# Reshaping a minibinder against WhiE I

The target was WhiE I from Streptomyces.

Target sequence: MQRYAITFRVRPGTEEAVKELLMSYRPPKLHAADGTRLLGGSVFMKDGQIVRMIEIDGTLDGLIEHLSQDASIQEVERRLDEYLVEEDRRAADTPDGARAFFRRALMEHVTTRRAPDRAAAADGASS

Starting binder sequence: SYYDLDGYSRQELIELAEALAENIQNYLQRKANGELKGAAAEIGERMYRENREEAREVLEKLNQ

The predicted pose of the binder on its target:
Amino acid sequence: MQRYAITFRVRPGTEEAVKELLMSYRPPKLHAADGTRLLGGSVFMKDGQIVRMIEIDGTLDGLIEHLSQDASIQEVERRLDEYLVEEDRRAADTPDGARAFFRRALMEHVTTRRAPDRAAAADGASS
Amino acid sequence: SYYDLDGYSRQELIELAEALAENIQNYLQRKANGELKGAAAEIGERMYRENREEAREVLEKLNQ
């Protein structure tokens, strides 16, 4: 399992519309063309700054390509452009624009910690 | 439909139906709580209609 996160800011006064959009769009397809699987995610907001974390089994390139092509995700991103501050808007409503946005917004992965007892019990007890 | 449901296993259809139902239930709760106004209400209603439409199709597939 790998985790990636992007961050971007929305204009003041648009927070409730953005939250509704991100809470309510239809679930995206979970399988990317290269076999990467979307396992889940979370969205956080503070003072108009959004962090979207995505969990996958596969590759970052597979994730980026899937997000850039998925019709549900692209419709959401197109609607988000109406609310993003100017510097976070996509340069173009195209797959290349979506990929460039993701790479620009991508956060550095610093660390991941998991509870070792749960992981250890799963590996050892099943034998 | 946005999904290619013929390619989904029965378990995958159940999980998708549950995800769609969660979106619908959470929207109806926000609406009932008076949390949706202006642009948020317009977005919520549109997304709700899409989720309802897909949920109907998924449930129809499960009944086949």

All structures and outcomes here were predicted by computer, not measured.

## Y3M/I43K

With Y3M/I43K, the predicted association with the target deteriorated sharply, and no reliable binding arrangement emerged. The binder's Ile43 had nestled against target Ala17, Glu20, Leu21 and Tyr83, while its Tyr3 had hydrogen-bonded to the backbone of target Pro27. Putting a charged lysine into that largely hydrophobic patch was plausibly the costlier replacement.

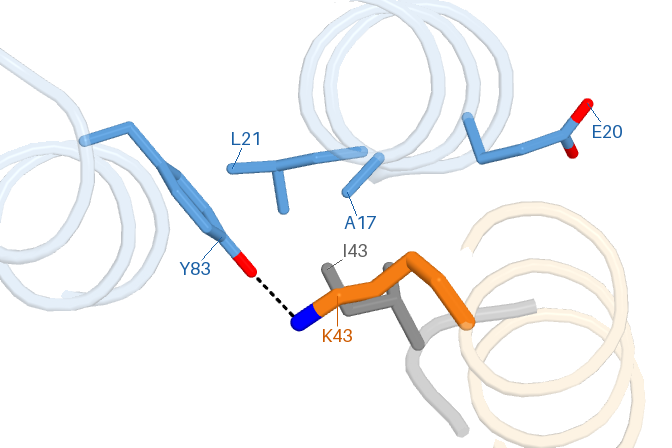
I43K near target Ala17, Glu20, Leu21 and Tyr83, with the old side chain gray, the new one orange and target residues blue. In every panel, a dashed line is a polar contact in that particular model; a bond that most other predictions lack is treated as absent in the text.

## L36F/A39T

For the L36F/A39T variant, modelled binding was much weaker, and the binder could not be placed with confidence. Its loop residue Leu36 had rested against target Glu20, and Ala39 in its second helix had grazed target Ala17 and Tyr83. Phenylalanine may have been too bulky, or beta-branched threonine may have unsettled the helix.

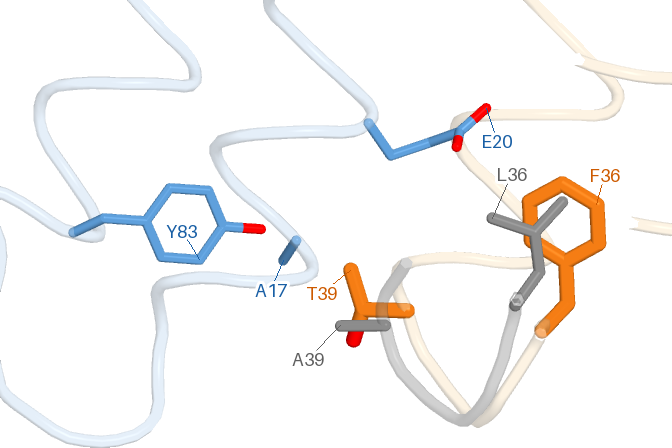
L36F/A39T beside target Ala17, Glu20 and Tyr83.

## Y27D/L36V

Predicted affinity following Y27D/L36V turned out lower. Binder Leu36 and, more lightly, Tyr27 had touched target Glu20, but neither new residue kept a steady contact. Valine may have been too short to reach, and aspartate brought a negative charge toward an acidic neighbour.

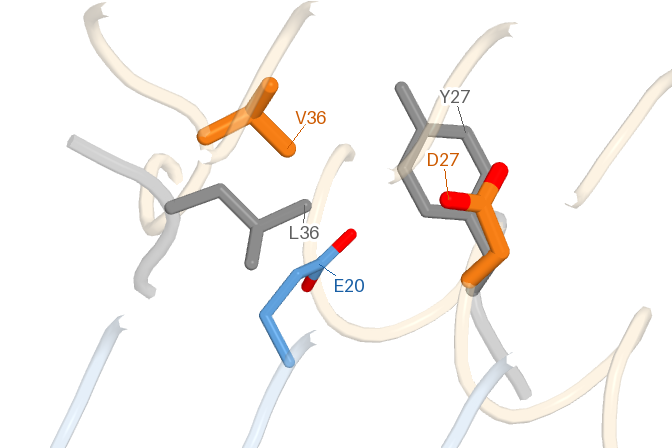
Y27D/L36V around target Glu20.

## N26S/A39E

With N26S/A39E, the modelled association improved. Where binder Ala39 had only brushed target Ala17 and Tyr83, Glu39 lay against both and hydrogen-bonded to Tyr83. That reach may have outweighed the nearby negative charge of target Glu82. Binder position 26 had no lasting contact before or after, though an indirect contribution remained possible. Both replacements entered the parent sequence, the best design so far and the basis for further changes.

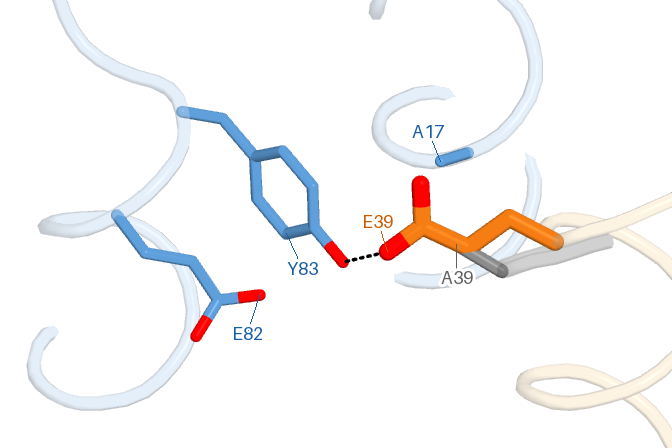
A39E with target Ala17, Glu82 and Tyr83.

## Y3D/N23W

For the Y3D/N23W variant, predicted binding deteriorated greatly. Binder Asp3 lost the tyrosine's contacts with target Arg26 and Pro27. In the binder's first helix, Asn23 had hydrogen-bonded to the backbone of target Tyr25, whereas Trp23 bonded to that of target Met23. Binder Leu20 and Arg30 also lost contacts, suggesting that the large ring disturbed the helix's fit.

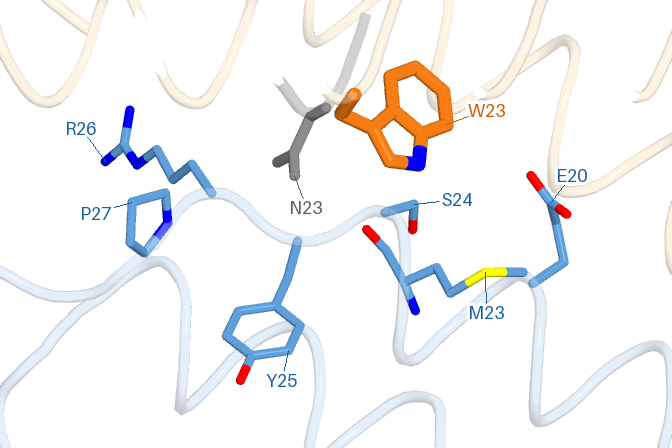
N23W beside target Glu20 and the stretch from Met23 to Pro27.

## R30M/E54Y

Computed affinity following R30M/E54Y was far lower, with no convincing complex. Binder Arg30 had formed a salt bridge with target Glu20, leaned on Met23 and hydrogen-bonded to Ser24. Methionine could supply neither polar interaction, a likely source of the loss, although binder Glu54, at the edge of target Arg26, changed too.

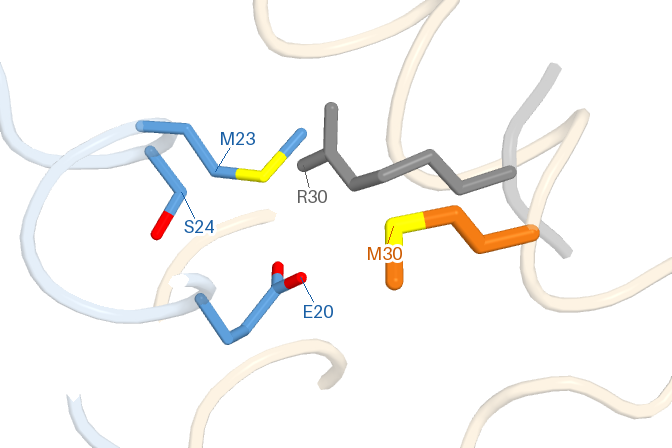
R30M with target Glu20, Met23 and Ser24.

## E15R/A19Q

With E15R/A19Q, the association was predicted to weaken. Binder Arg15 gave up the glutamate's faint contact with target Leu30, and binder Gln19 only skimmed target Pro27, where alanine had sat snugly. Less contact from a longer side chain hinted that there was little room beside the proline.

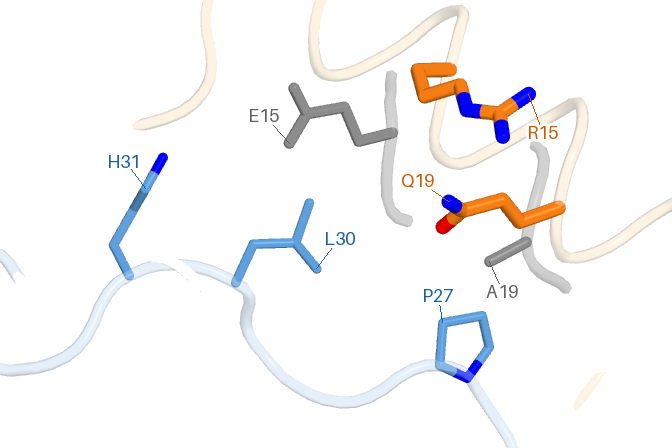
E15R/A19Q near target Pro27, Leu30 and His31.

## A19G/M47L

For the A19G/M47L variant, modelled binding improved, and both replacements joined the parent sequence. Binder Gly19 made less contact with target Pro27 than alanine had. Binder Leu47 kept methionine's contacts with target Leu21 and Ser24 but dropped Tyr25. The contacts did not explain the gain, though leucine, being less flexible than methionine, may have cost less to hold in place.

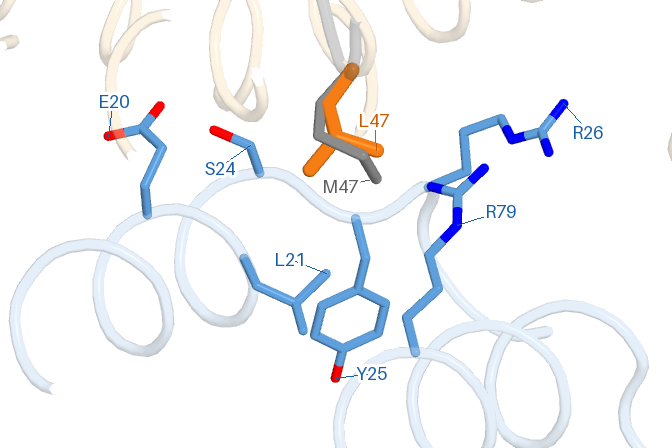
M47L among target residues including Leu21, Ser24 and Tyr25.

## E15I/N51F

Predicted affinity following E15I/N51F fell steeply, and the binder shifted on the target. Its Ile15 reached target Leu39 as well as Leu30. Its Phe51 lay against target Arg26 but lacked the asparagine's hydrogen bond to the backbone of target Ser24. The added hydrophobic contact apparently could not make up for a bond that may have aligned the second helix.

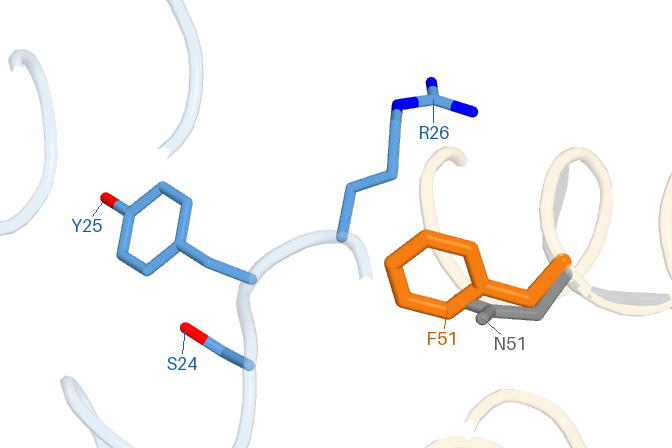
N51F near target Ser24, Tyr25 and Arg26, with the old binder superimposed on the new pose.

## Y3K/E50F

With Y3K/E50F, the computed association seemed to hold, and the parent sequence was kept. Binder Tyr3 had contacted target Arg26 and Pro27, and binder Glu50 had formed salt bridges with target Arg26 and Arg79. Neither successor engaged the target steadily. New contacts from binder Tyr8 and Glu54 to target Arg26 may have compensated, or the lost interactions may have been worth little.

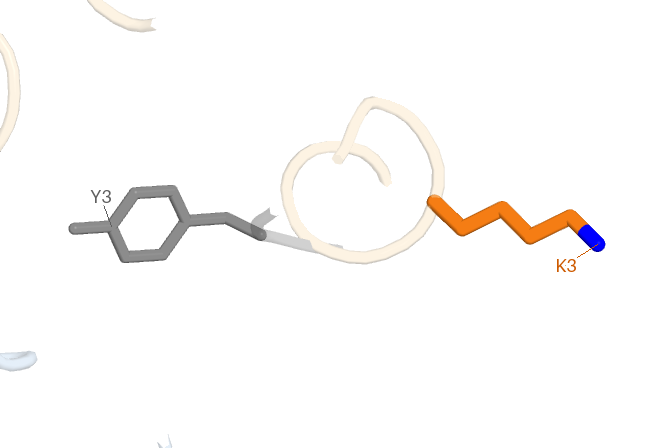
Y3K, with the old binder superimposed on the new pose and no target residue near enough to draw.

## E39M/G44R

For the E39M/G44R variant, predicted binding was much poorer. Binder Met39 lost glutamate's hold on target Ala17 and Tyr83. Binder Arg44 gained a salt bridge with target Glu20, which glycine had scarcely touched, and met target Ser24. However, binder Arg30, Leu36 and Ala40 all lost contacts nearby, so the arginine may have crowded its neighbours.

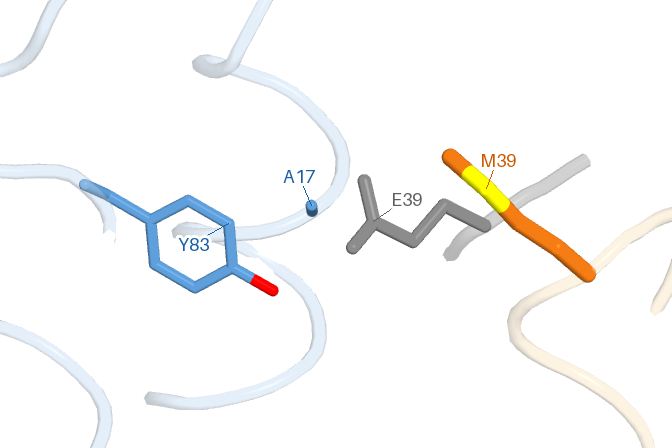
E39M beside target Ala17 and Tyr83.

## N51T/E54Y

Modelled affinity following N51T/E54Y turned out far lower. Binder Tyr54 made fuller contact with target Arg26 than glutamate had, but binder Thr51 lost the hydrogen bond to the backbone of target Ser24, as did binder Asn23. Threonine, though polar, probably lacked the reach and geometry of asparagine's amide.

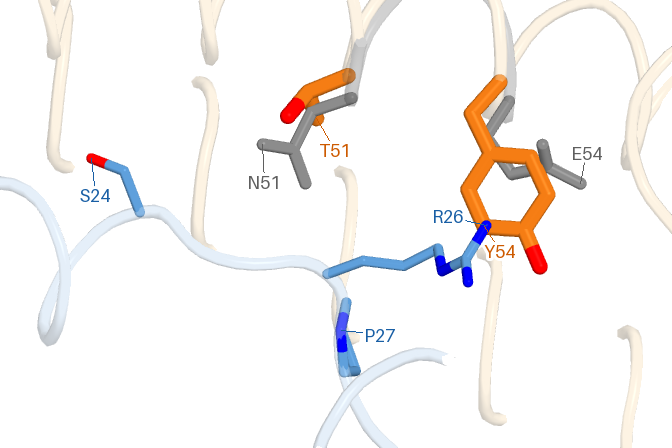
N51T/E54Y with target Ser24, Arg26 and Pro27.

## L20R/R30M

With L20R/R30M, the predicted association worsened drastically, leaving no trustworthy placement. Binder Leu20 had covered target Pro27, a nonpolar ring that probably suited arginine poorly. Removing binder Arg30 again took away the partner of target Glu20 and Ser24. Either replacement could have been responsible.

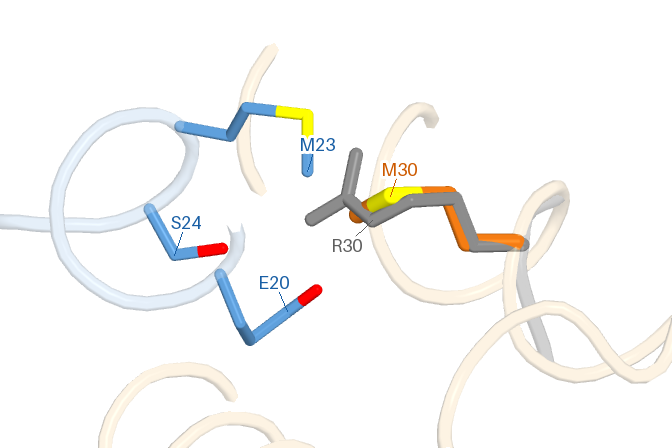
R30M near target Glu20, Met23 and Ser24, with the variant superimposed on the earlier pose.

## L47F/N51M

For the L47F/N51M variant, computed binding deteriorated severely, and the binder moved. Its Phe47 touched target Arg26 and Val76 instead of leucine's partners, Leu21 and Ser24. Its Met51 also settled against target Arg26, without the hydrogen bond to the Ser24 backbone. Once again, losing binder Asn51 accompanied a large drop.

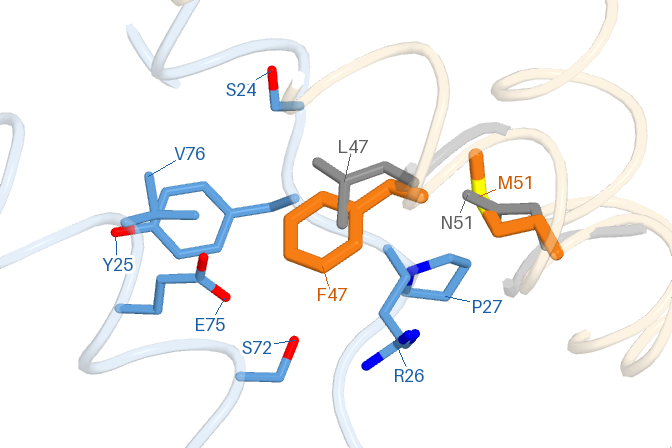
L47F/N51M near target Ser24, Arg26 and Val76, with the old binder superimposed on the new pose.

## E15R/G44D

Predicted affinity following E15R/G44D was far lower, and no well-defined complex formed. Binder Glu15 had rested on target Leu30, and binder Gly44 had just reached target Glu20, which would tend to repel an aspartate. Since variants with either charge at position 44 fared badly, lack of space was another possibility. Binder Arg15 had also appeared in an earlier losing variant, so the blame stayed uncertain.

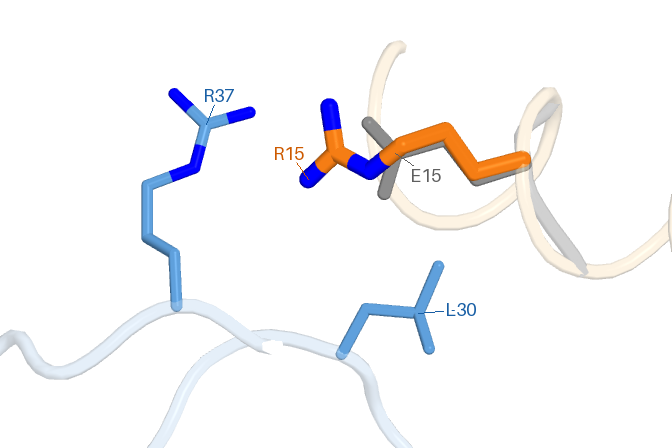
E15R near target Leu30 and Arg37, with the variant superimposed on the earlier pose.

## R46E/E50R

With R46E/E50R, the modelled association strengthened, and this variant became the parent sequence. Binder Arg46 had faced the like charge of target Arg79, and Glu46 turned that encounter into a salt bridge. Binder Arg50 exchanged glutamate's bridges to target Arg26 and Arg79 for one to Glu75, although it now sat near Arg79 itself. Together, the swapped charges seemed to match this target helix better.

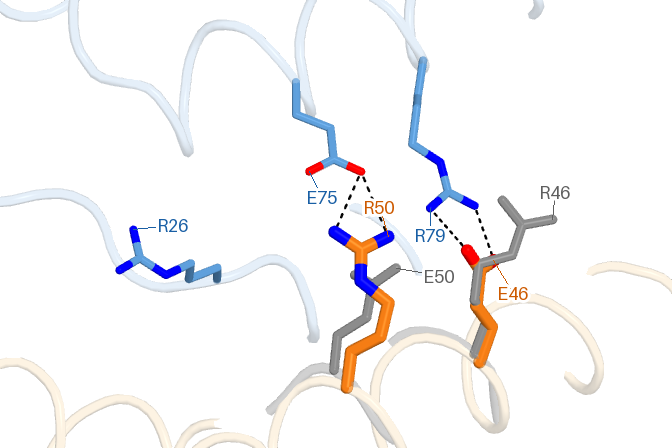
R46E/E50R with target Arg26, Glu75 and Arg79.

## Y3S/L47F

For the Y3S/L47F variant, predicted binding stayed about the same, and neither replacement was adopted. Binder Ser3 lost tyrosine's contacts with target Arg26, Ala71 and Glu75, while binder Tyr2 picked up the first two. Binder Phe47 kept target Leu21 and Ser24 and added Tyr25 and Arg79. Phenylalanine thus looked tolerable here, pointing to N51M as the likelier problem in L47F/N51M.

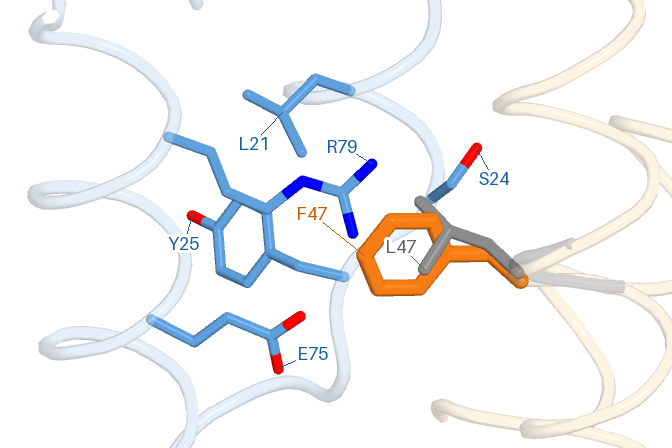
L47F among target Leu21, Ser24, Tyr25, Glu75 and Arg79.

## L16K/E54Y

Computed affinity following L16K/E54Y turned out lower. Binder Lys16 traded leucine's close fit against target Arg26 and Pro27 for a hydrogen bond to the Pro27 backbone. Binder Tyr54 still touched target Arg26 but could not keep the salt bridge that Glu54 made in this parent sequence. Both replacements plausibly loosened the grip on that target loop.

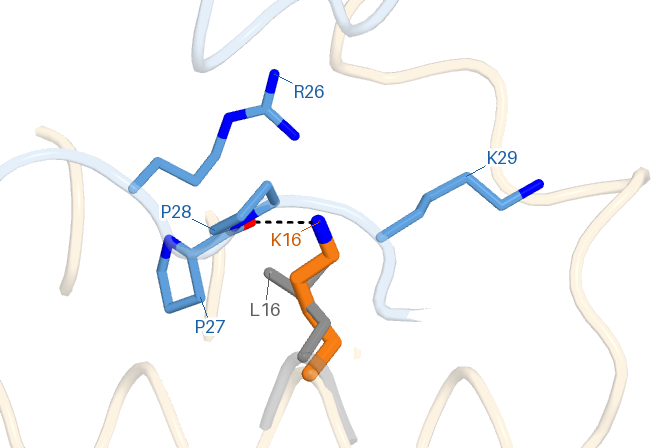
L16K beside target Arg26, Pro27, Pro28 and Lys29.

## The final design

The best design carried A19G/N26S/A39E/R46E/M47L/E50R. It was predicted to bind far better than the starting design, with a confidently modelled interface.

Final binder sequence: SYYDLDGYSRQELIELAEGLAENIQSYLQRKANGELKGEAAEIGEELYRRNREEAREVLEKLNQ

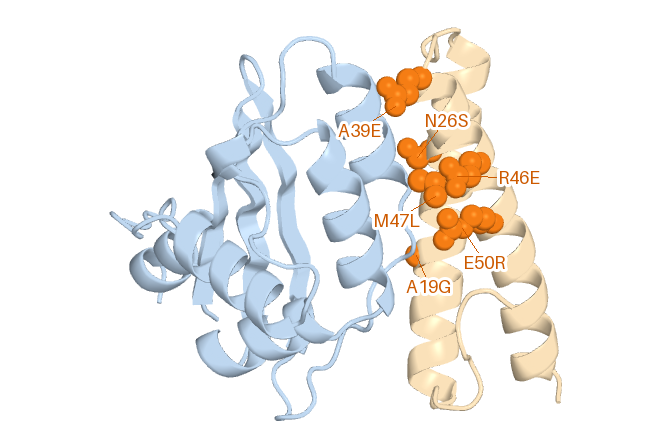
The whole final complex, with the target pale blue, the binder pale orange and side chains that differ from the start as orange spheres.

## What WhiE I wants from a binder

The predictions favored hydrophobic side chains in two places: binder Ile43 and Leu47 around target Leu21, and binder Leu16 and Leu20 against target Pro27. Between them, binder Asn23 and Asn51 offered amides to the target backbone at Ser24, with Asn23 also reaching Tyr25. Binder Leu36 covered target Glu20, and binder Glu39 was long enough to hydrogen-bond to target Tyr83.

The favored charges matched local partners: binder Arg30 with target Glu20, binder Glu46 with target Arg79, binder Arg50 with target Glu75, and binder Glu54 with target Arg26. Binder position 3 was more forgiving, and position 50 also tolerated phenylalanine.

Because replacements came in pairs, each single-position lesson is an inference. Within that limit, the predictions argued against charging the binder's hydrophobic positions, removing its Arg30 or Asn51, or placing tryptophan at 23 or tyrosine at 54. They also favored keeping its Glu15 and Leu36 and leaving positions 19 and 44 small. Above all, they favored preserving the hydrogen bonds to the target backbone over gaining contact with a bulkier side chain.